# Tuning a helical minibinder against a Brevundimonas DUF3168 protein

The binder covered a surface made mostly of loops on its target, a DUF3168 domain-containing protein from Brevundimonas. A methionine, a valine and a leucine lay there among glycines, with charged side chains nearby.

Target sequence: MSDPQLPLQAAMLAAAKASPAVTALLGSGSAIRFYDRTPDKPDYPMATFGPMQTIPDYDSCGTVYEIAAQVDCWSMAVGFPEVKRLTAAMVAALDQKLSVTGWAVDRRRCTVRTQREADGLTSRSIISLRYWLRPAA

Starting binder, 80 residues: SSMEERVARMQREFARLYARLDRMQEADPDGTDEKVQELVRLATQVVEQFKKIFKSDEPSTEDEQELYRLLERLQRAFDQ

Here is the predicted structure of the unmutated complex.
Amino acid sequence: MSDPQLPLQAAMLAAAKASPAVTALLGSGSAIRFYDRTPDKPDYPMATFGPMQTIPDYDSCGTVYEIAAQVDCWSMAVGFPEVKRLTAAMVAALDQKLSVTGWAVDRRRCTVRTQREADGLTSRSIISLRYWLRPAA
Amino acid sequence: SSMEERVARMQREFARLYARLDRMQEADPDGTDEKVQELVRLATQVVEQFKKIFKSDEPSTEDEQELYRLLERLQRAFDQ
Repeated sequence: MSDPQLPLQAAMLAAAKASPAVTALLGSGSAIRFYDRTPDKPDYPMATFGPMQTIPDYDSCGTVYEIAAQVDCWSMAVGFPEVKRLTAAMVAALDQKLSVTGWAVDRRRCTVRTQREADGLTSRSIISLRYWLRPAA
Repeated sequence: SSMEERVARMQREFARLYARLDRMQEADPDGTDEKVQELVRLATQVVEQFKKIFKSDEPSTEDEQELYRLLERLQRAFDQ
């Protein structure tokens, strides 16, 4: 059974696209501003996938995966309200039992940190998510 | 280039004013203080000018001068 990072990321994107609160801020369909890599000159607000890490589970022998995923939300509006609205929408869309074909998914943890970036202009929220994935019975 | 350096210096100056505005906004959570509202409006104009410069392949001296003028206006509003 292969590490499910790719289907998990696809499910996260699908969940964001299915959220009216997310699409109101990021656009919809293929135009959604939720990227695997930041464009050179992005429009704001936007979101990006951060690092994804598979965490070993000694008891599973490769049948249960714990995955730490990061999502960043970015805004250039004055203050934190826009990035916090986007972050709340994104947490609601992602911090749940995501639908991943072939897998039973449990949410384990979600933490958020919001900060002004070193450029003095950009607000960033860092969403740290933990999921457990088991093969569906 | 030297324009990139001048814009970077204005960005750092703006960051200091913006941090001060953040604290004033924390003290006005309902957004009713008219001075704070005006400072937010001016800060937004500064940010929009930074965005214009960052999206441009070759920003002009006029774009830089407008950034300087907006930043000066913001500074003066803080001082009043």

Nothing was measured at the bench: all structures and effects on binding were computed.

In the starting design, the binder's first two helices lay across target M76, V78 and L121. Helix 1 also reached target R116 and D119, while the end of helix 2 and the following loop met target K41 and D43. Each candidate was made from the running best, initially the starting design, and a mutation was carried forward only if its candidate scored above that design. Residues not labelled as the target's belong to the binder.

## 1. F14→Y

F14, on helix 1, rested against target L121. Tyrosine was predicted to be tolerated, with no gain. Its ring kept that contact, suggesting that the hydroxyl added little, while Y18 lost a hydrogen bond to the backbone of target A77.

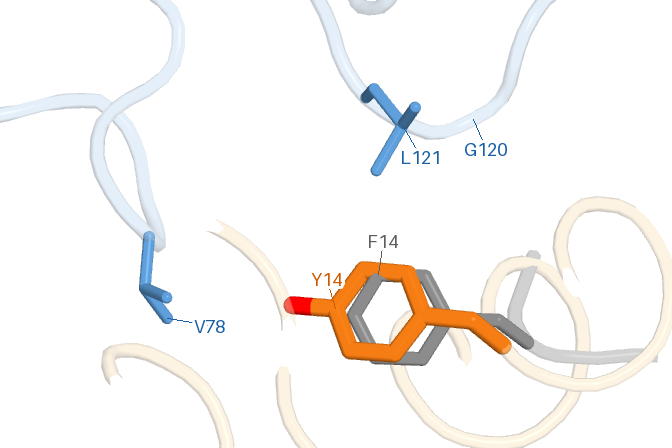
F14→Y beside target V78, G120 and L121, with the old side chain gray, the new one orange and target residues blue. The close-ups each come from a single predicted structure, whose polar contacts are dashed; only those that persist from model to model count as bonds in the text.

## 2. T44→V

T44, on helix 2, only grazed target V78. Computed binding went down with valine, and the binder could not be placed reliably. Since the two side chains are similar in size, the threonine hydroxyl may have mattered, though the contacts did not show how.

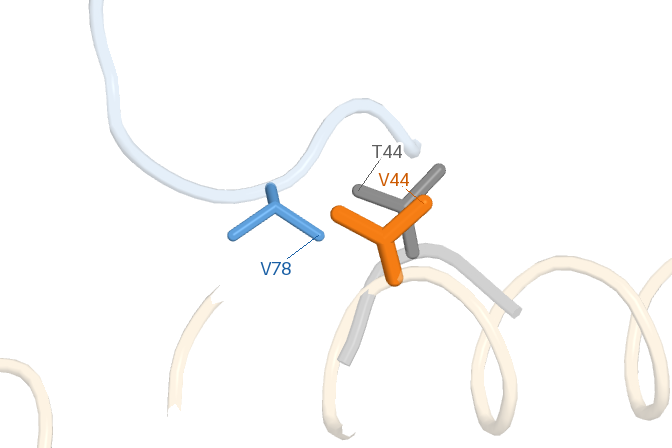
T44→V beside target V78.

## 3. Q11→F

Q11, on helix 1, hydrogen-bonded to the backbone of target D119 and leaned on target L121. Phenylalanine was predicted to impair binding severely. No dependable complex emerged, possibly because a phenyl ring cannot replace the amide's hydrogen bond.

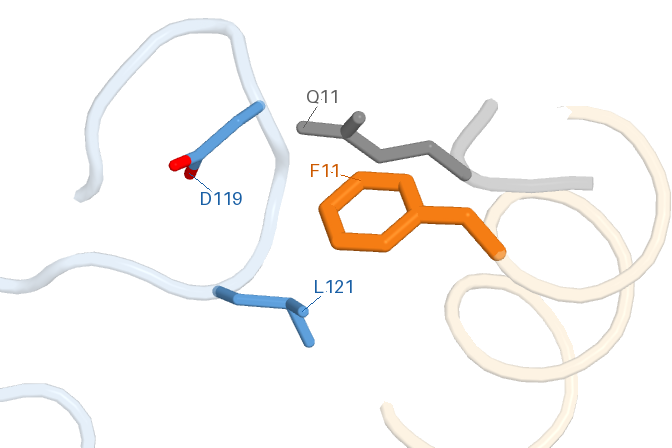
Q11→F with target D119 and L121.

## 4. F50→Y

F50, on helix 2, packed against target L121. The tyrosine candidate scored far below the running best, and its binding mode was uncertain. The added hydroxyl may have crowded a nonpolar contact or been buried without a partner.

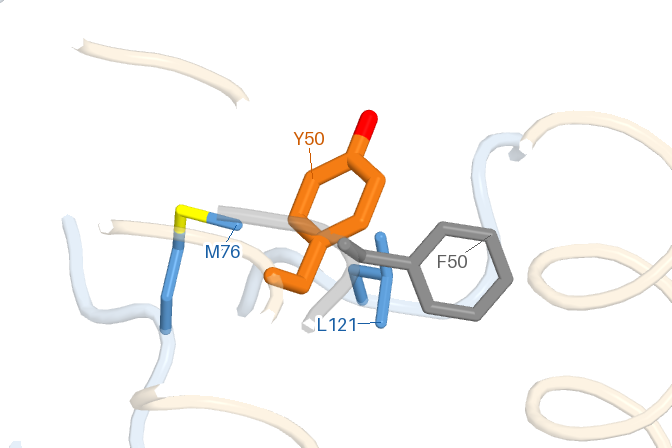
F50→Y near target M76 and L121.

## 5. V40→W

V40, on helix 2, sat against target V78. Tryptophan was predicted to be damaging. The binder had no clear position on the target, perhaps because the indole was too bulky for a spot where two valines had met.

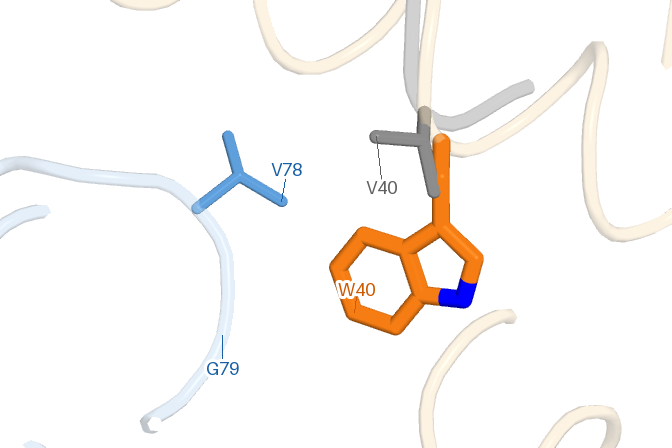
V40→W next to target V78 and G79.

## 6. A15→L

A15, on helix 1, made only marginal contact with target G120. Leucine left computed binding about level. It reached target G120 and L121, but A43 lost its contact with target V78, F50 its contact with target L121, and Y18 its bond to target A77. The gains and losses may have cancelled.

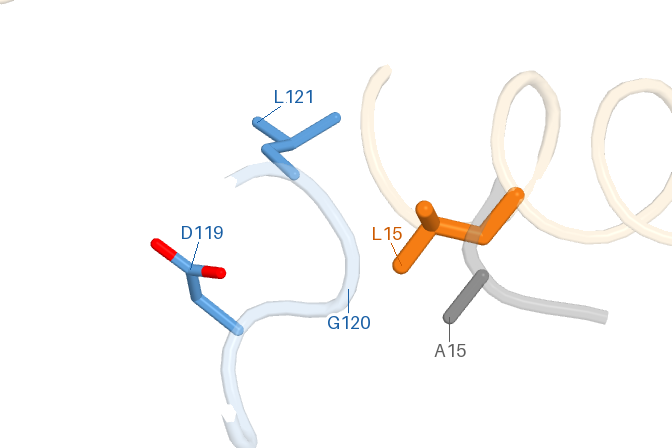
A15→L alongside target D119, G120 and L121.

## 7. F50→N

Asparagine replaced the F50 ring that lay against target L121. Computed binding fell sharply, and no trustworthy arrangement was found. A short, polar amide was probably a poor partner for the target's leucine.

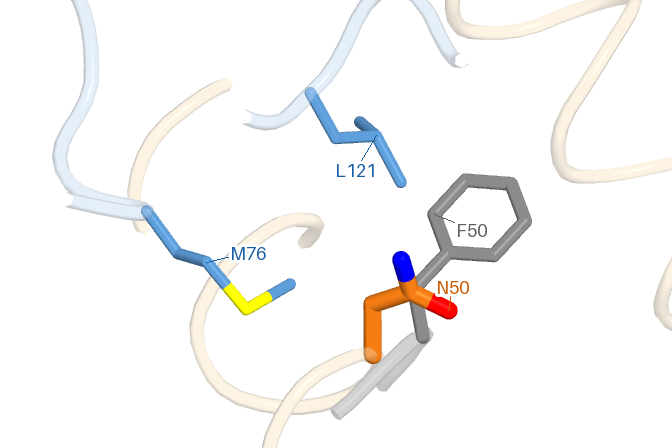
F50→N with target M76 and L121.

## 8. F50→Q

Glutamine, one methylene longer than asparagine, took the place of F50 opposite target L121. This candidate scored far below the running best and could not be docked with confidence. All three replacements had brought in a polar group, suggesting that the site favored a wholly nonpolar side chain.

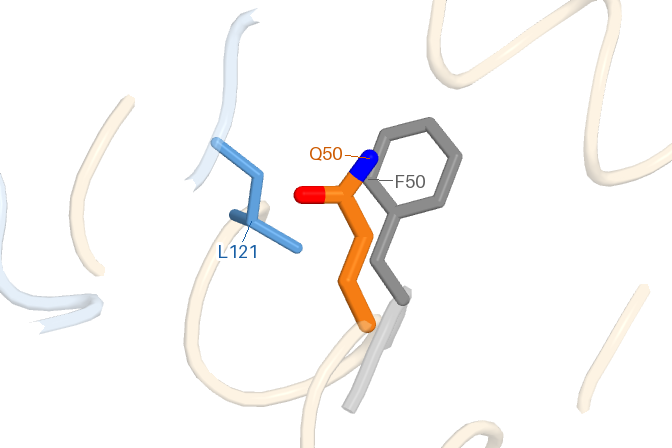
F50→Q beside target L121.

## 9. Y18→E

Y18, on helix 1, hydrogen-bonded to the backbone of target A77 and G79 and packed against target V78 and R116. Glutamate was predicted to be tolerated, leaving the running best unchanged. E18 kept the bond to target G79 and the contact with target R116, where it added a salt bridge. That pairing may have offset the loss of the ring's other contacts.

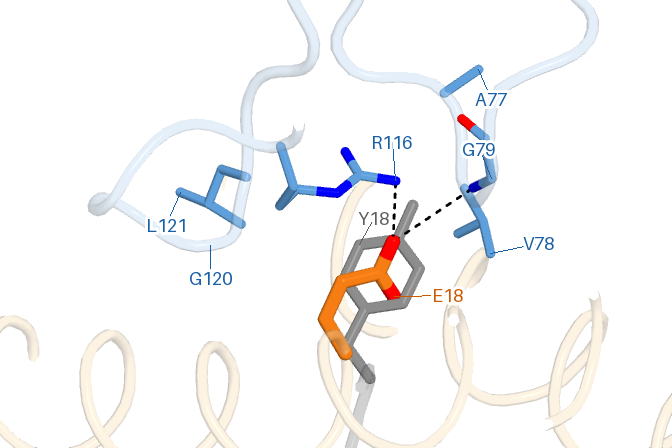
Y18→E among target A77, V78, G79 and R116.

## 10. Q11→W

Tryptophan replaced the glutamine that bonded to the backbone of target D119 and touched target L121. Computed binding went down steeply, with no reliable geometry for the complex. As with phenylalanine, aromatic bulk apparently could not stand in for a slender, well-placed amide.

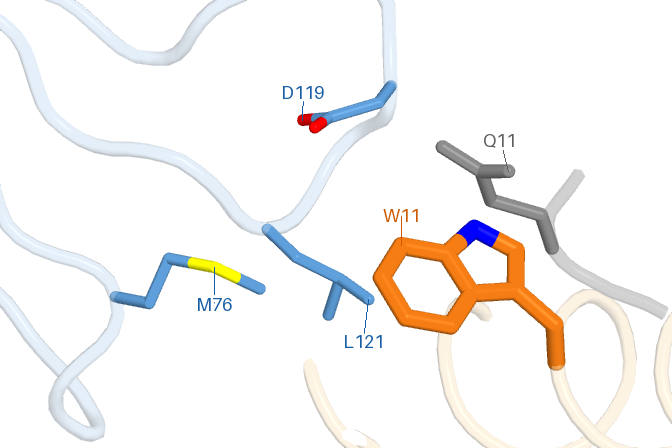
Q11→W near target M76, D119 and L121.

## 11. F54→A

F54, late in helix 2, lay against target L121. Trimming it to alanine was predicted to impair binding. The binder's placement became uncertain, so in this design a methyl group may have offered too little to hold that end of the interface.

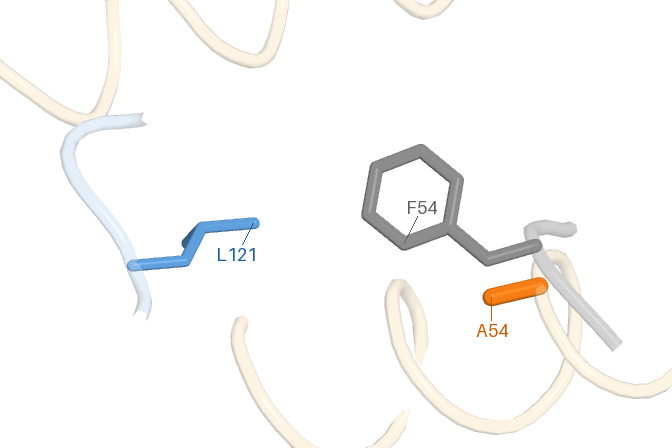
F54→A beside target L121.

## 12. D57→Q

D57, in the loop after helix 2, formed a salt bridge with target K41. The glutamine candidate scored below the running best and gave no convincing complex. A neutral amide cannot balance the lysine's charge, which may have been part of the cost.

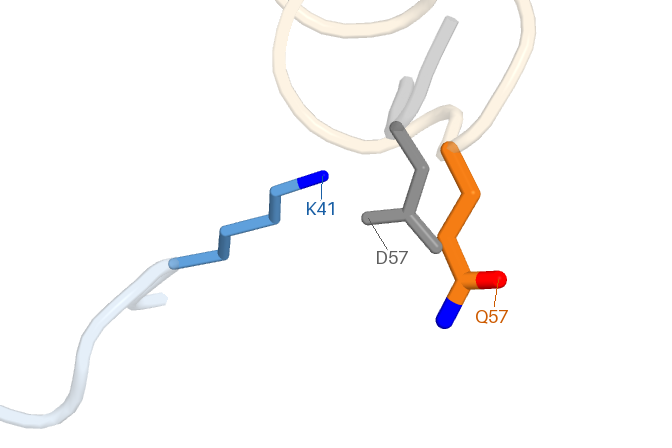
D57→Q next to target K41.

## 13. D57→E

Glutamate lengthened the acidic side chain that paired with target K41. The mutation was predicted to be damaging, and the bound arrangement was unresolved. Taken with the glutamine result, this suggested that charge alone was insufficient and that aspartate's shorter reach or its fit in the loop mattered.

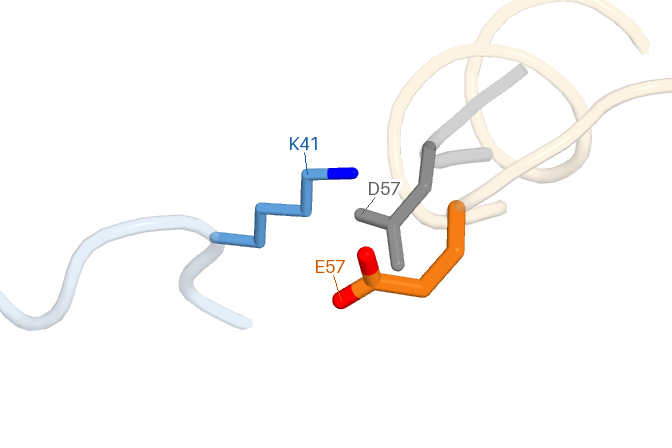
D57→E with target K41.

## 14. Q25→M

Q25, late in helix 1, just brushed target G79. With methionine, computed binding went up by a large margin, and this candidate became the running best. M25 settled against target G79. Glycine leaves its backbone open to close approach, and a flexible nonpolar chain probably covered it at a lower cost in shedding water than an amide would pay.

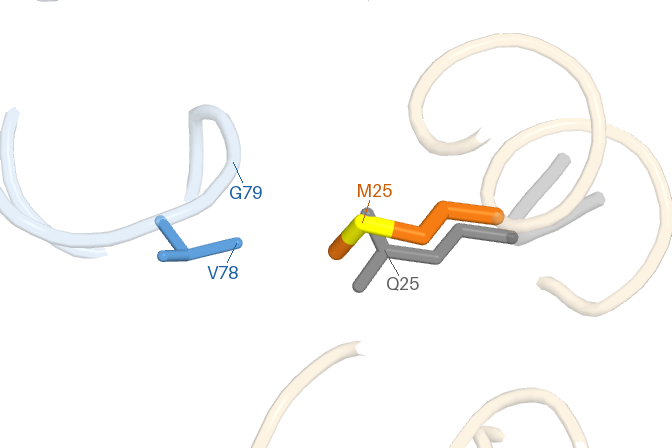
Q25→M beside target V78 and G79.

## 15. Y18→N

With M25 in place, Y18 bonded to the backbone of target A77 and G79, touched target V78 and R116, and also hydrogen-bonded to that arginine. Asparagine was predicted to improve binding and joined M25 in the running best.

N18 bonded instead to the backbone of target G120. Elsewhere, A15 gained packing against target G120, L21 against target V78, and D22 against target F80. The smaller residue may have let helix 1 sit more snugly while still offering the target's backbone a polar partner.

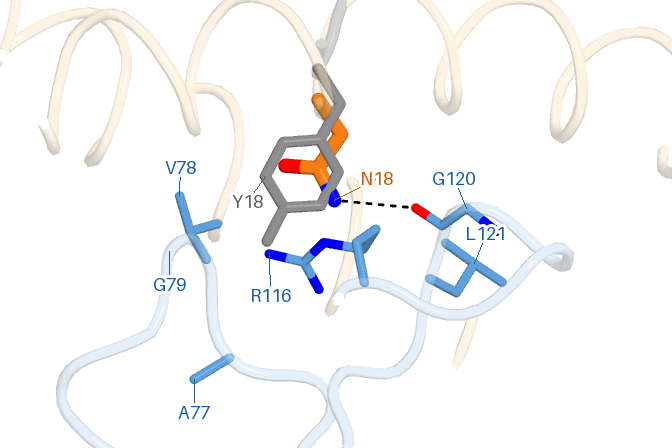
Y18→N among target A77, V78, G79, R116 and G120.

## 16. F54→N

In the running best, F54 contacted both target M76 and L121. The asparagine candidate scored about level and was not carried forward. N54 gave up the packing, but its backbone hydrogen-bonded to target K41. That bond may have compensated, or the revised helix 1 may have made the ring less important than when alanine was tried.

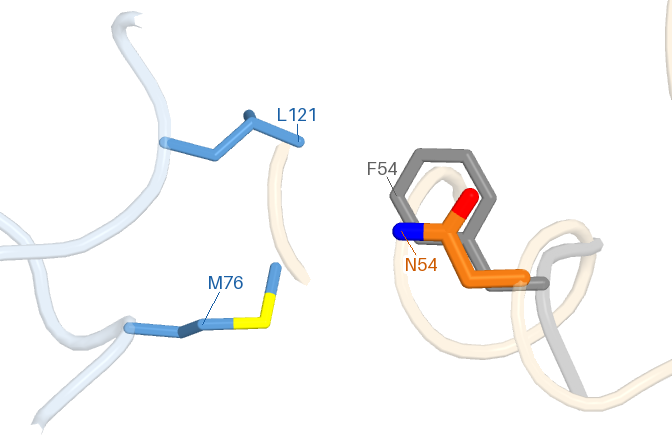
F54→N near target M76 and L121.

## 17. D22→S

D22, on helix 1, formed a salt bridge with target R116 and rested on target F80. Serine was predicted to impair binding. S22 made only a hydrogen bond to target R116, and V40 lost contact with target V78. A neutral hydroxyl was probably a weaker partner for arginine than the carboxylate had been.

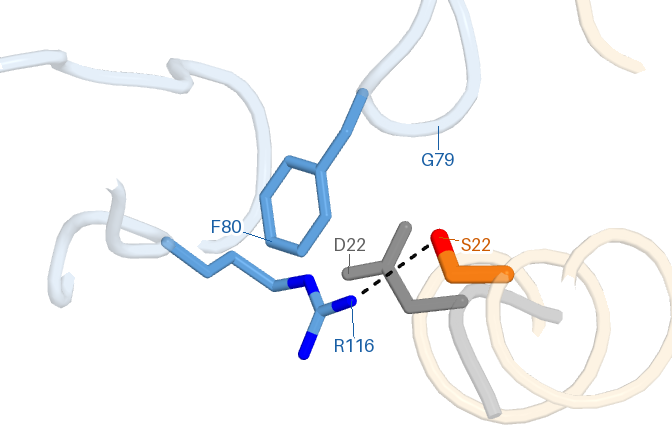
D22→S with target G79, F80 and R116.

## 18. F54→M

Methionine replaced the F54 ring that met target M76 and L121. The mutation was predicted to be tolerated but was not kept. M54 only skimmed target K41, M76 and L121, and A15 lost its packing against target G120. Close packing at position 54 again appeared dispensable in this background.

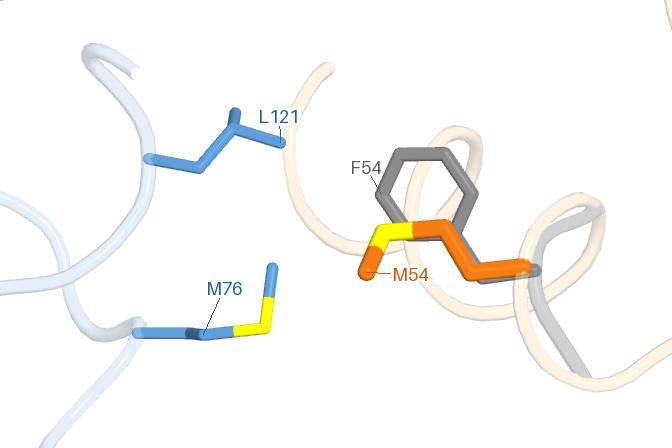
F54→M beside target M76 and L121.

## 19. S56→T

S56, in the loop after helix 2, scarcely reached target K41 in the running best. Computed binding was essentially unchanged with threonine, so serine stayed. T56 made equally slight contact with the lysine, and its extra methyl group probably had little to act on.

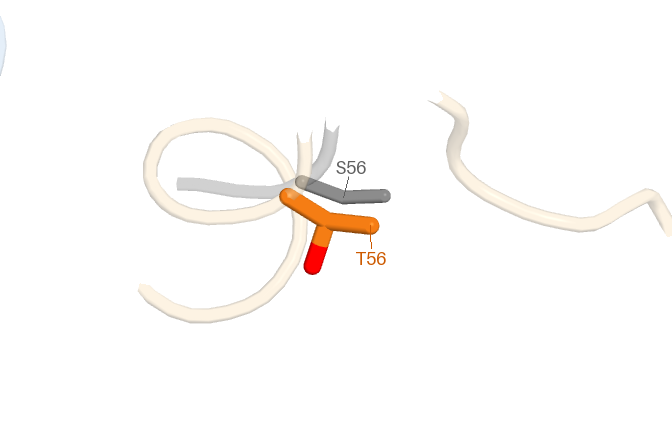
S56→T, with no target residue close enough to be drawn.

## The final design and what the target favors

The overall best was candidate 15, which carried Q25→M and Y18→N. It scored far above the starting design, and its interface was predicted with confidence.

Final sequence: SSMEERVARMQREFARLNARLDRMMEADPDGTDEKVQELVRLATQVVEQFKKIFKSDEPSTEDEQELYRLLERLQRAFDQ

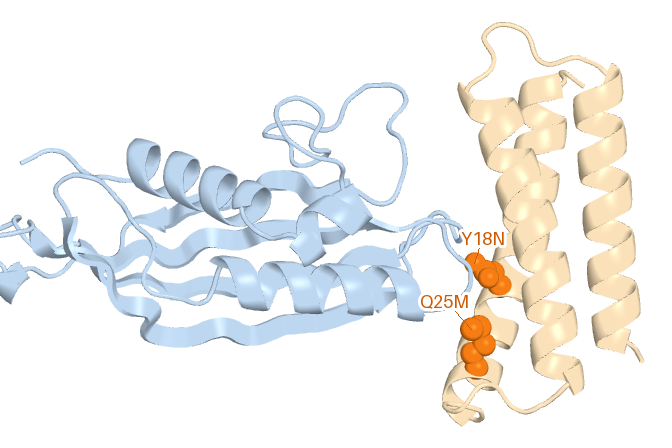
The final complex, with the target pale blue, the binder pale orange and the changed side chains, N18 and M25, as orange spheres.

The predictions favored nonpolar cover for the target's hydrophobic loop residues. F14 and F50 met target L121, while L21, V40 and A43 gathered around target V78, and V47 and K51 lay against target M76. The largest gain came from methionine at position 25, where a marginal polar contact gave way to packing that spanned target V78 and G79 in the final design.

Around this core, they favored polar side chains of particular sizes: glutamine at 11 for the backbone of target D119, asparagine at 18 for the backbone of target G120, and aspartates at 22 and 57 for target R116 and K41, respectively. K55 paired with target D43 but was never varied. Position 54 accepted asparagine or methionine once helix 1 had been revised, although alanine was predicted to be damaging in the starting design.

The predictions argued against aromatic rings at 11, polar groups at 50, tryptophan at 40, valine at 44, removing the charge at 22 or 57, and lengthening the acid at 57. Extra bulk, as with leucine at 15, brought no predicted benefit when other contacts were lost along with it.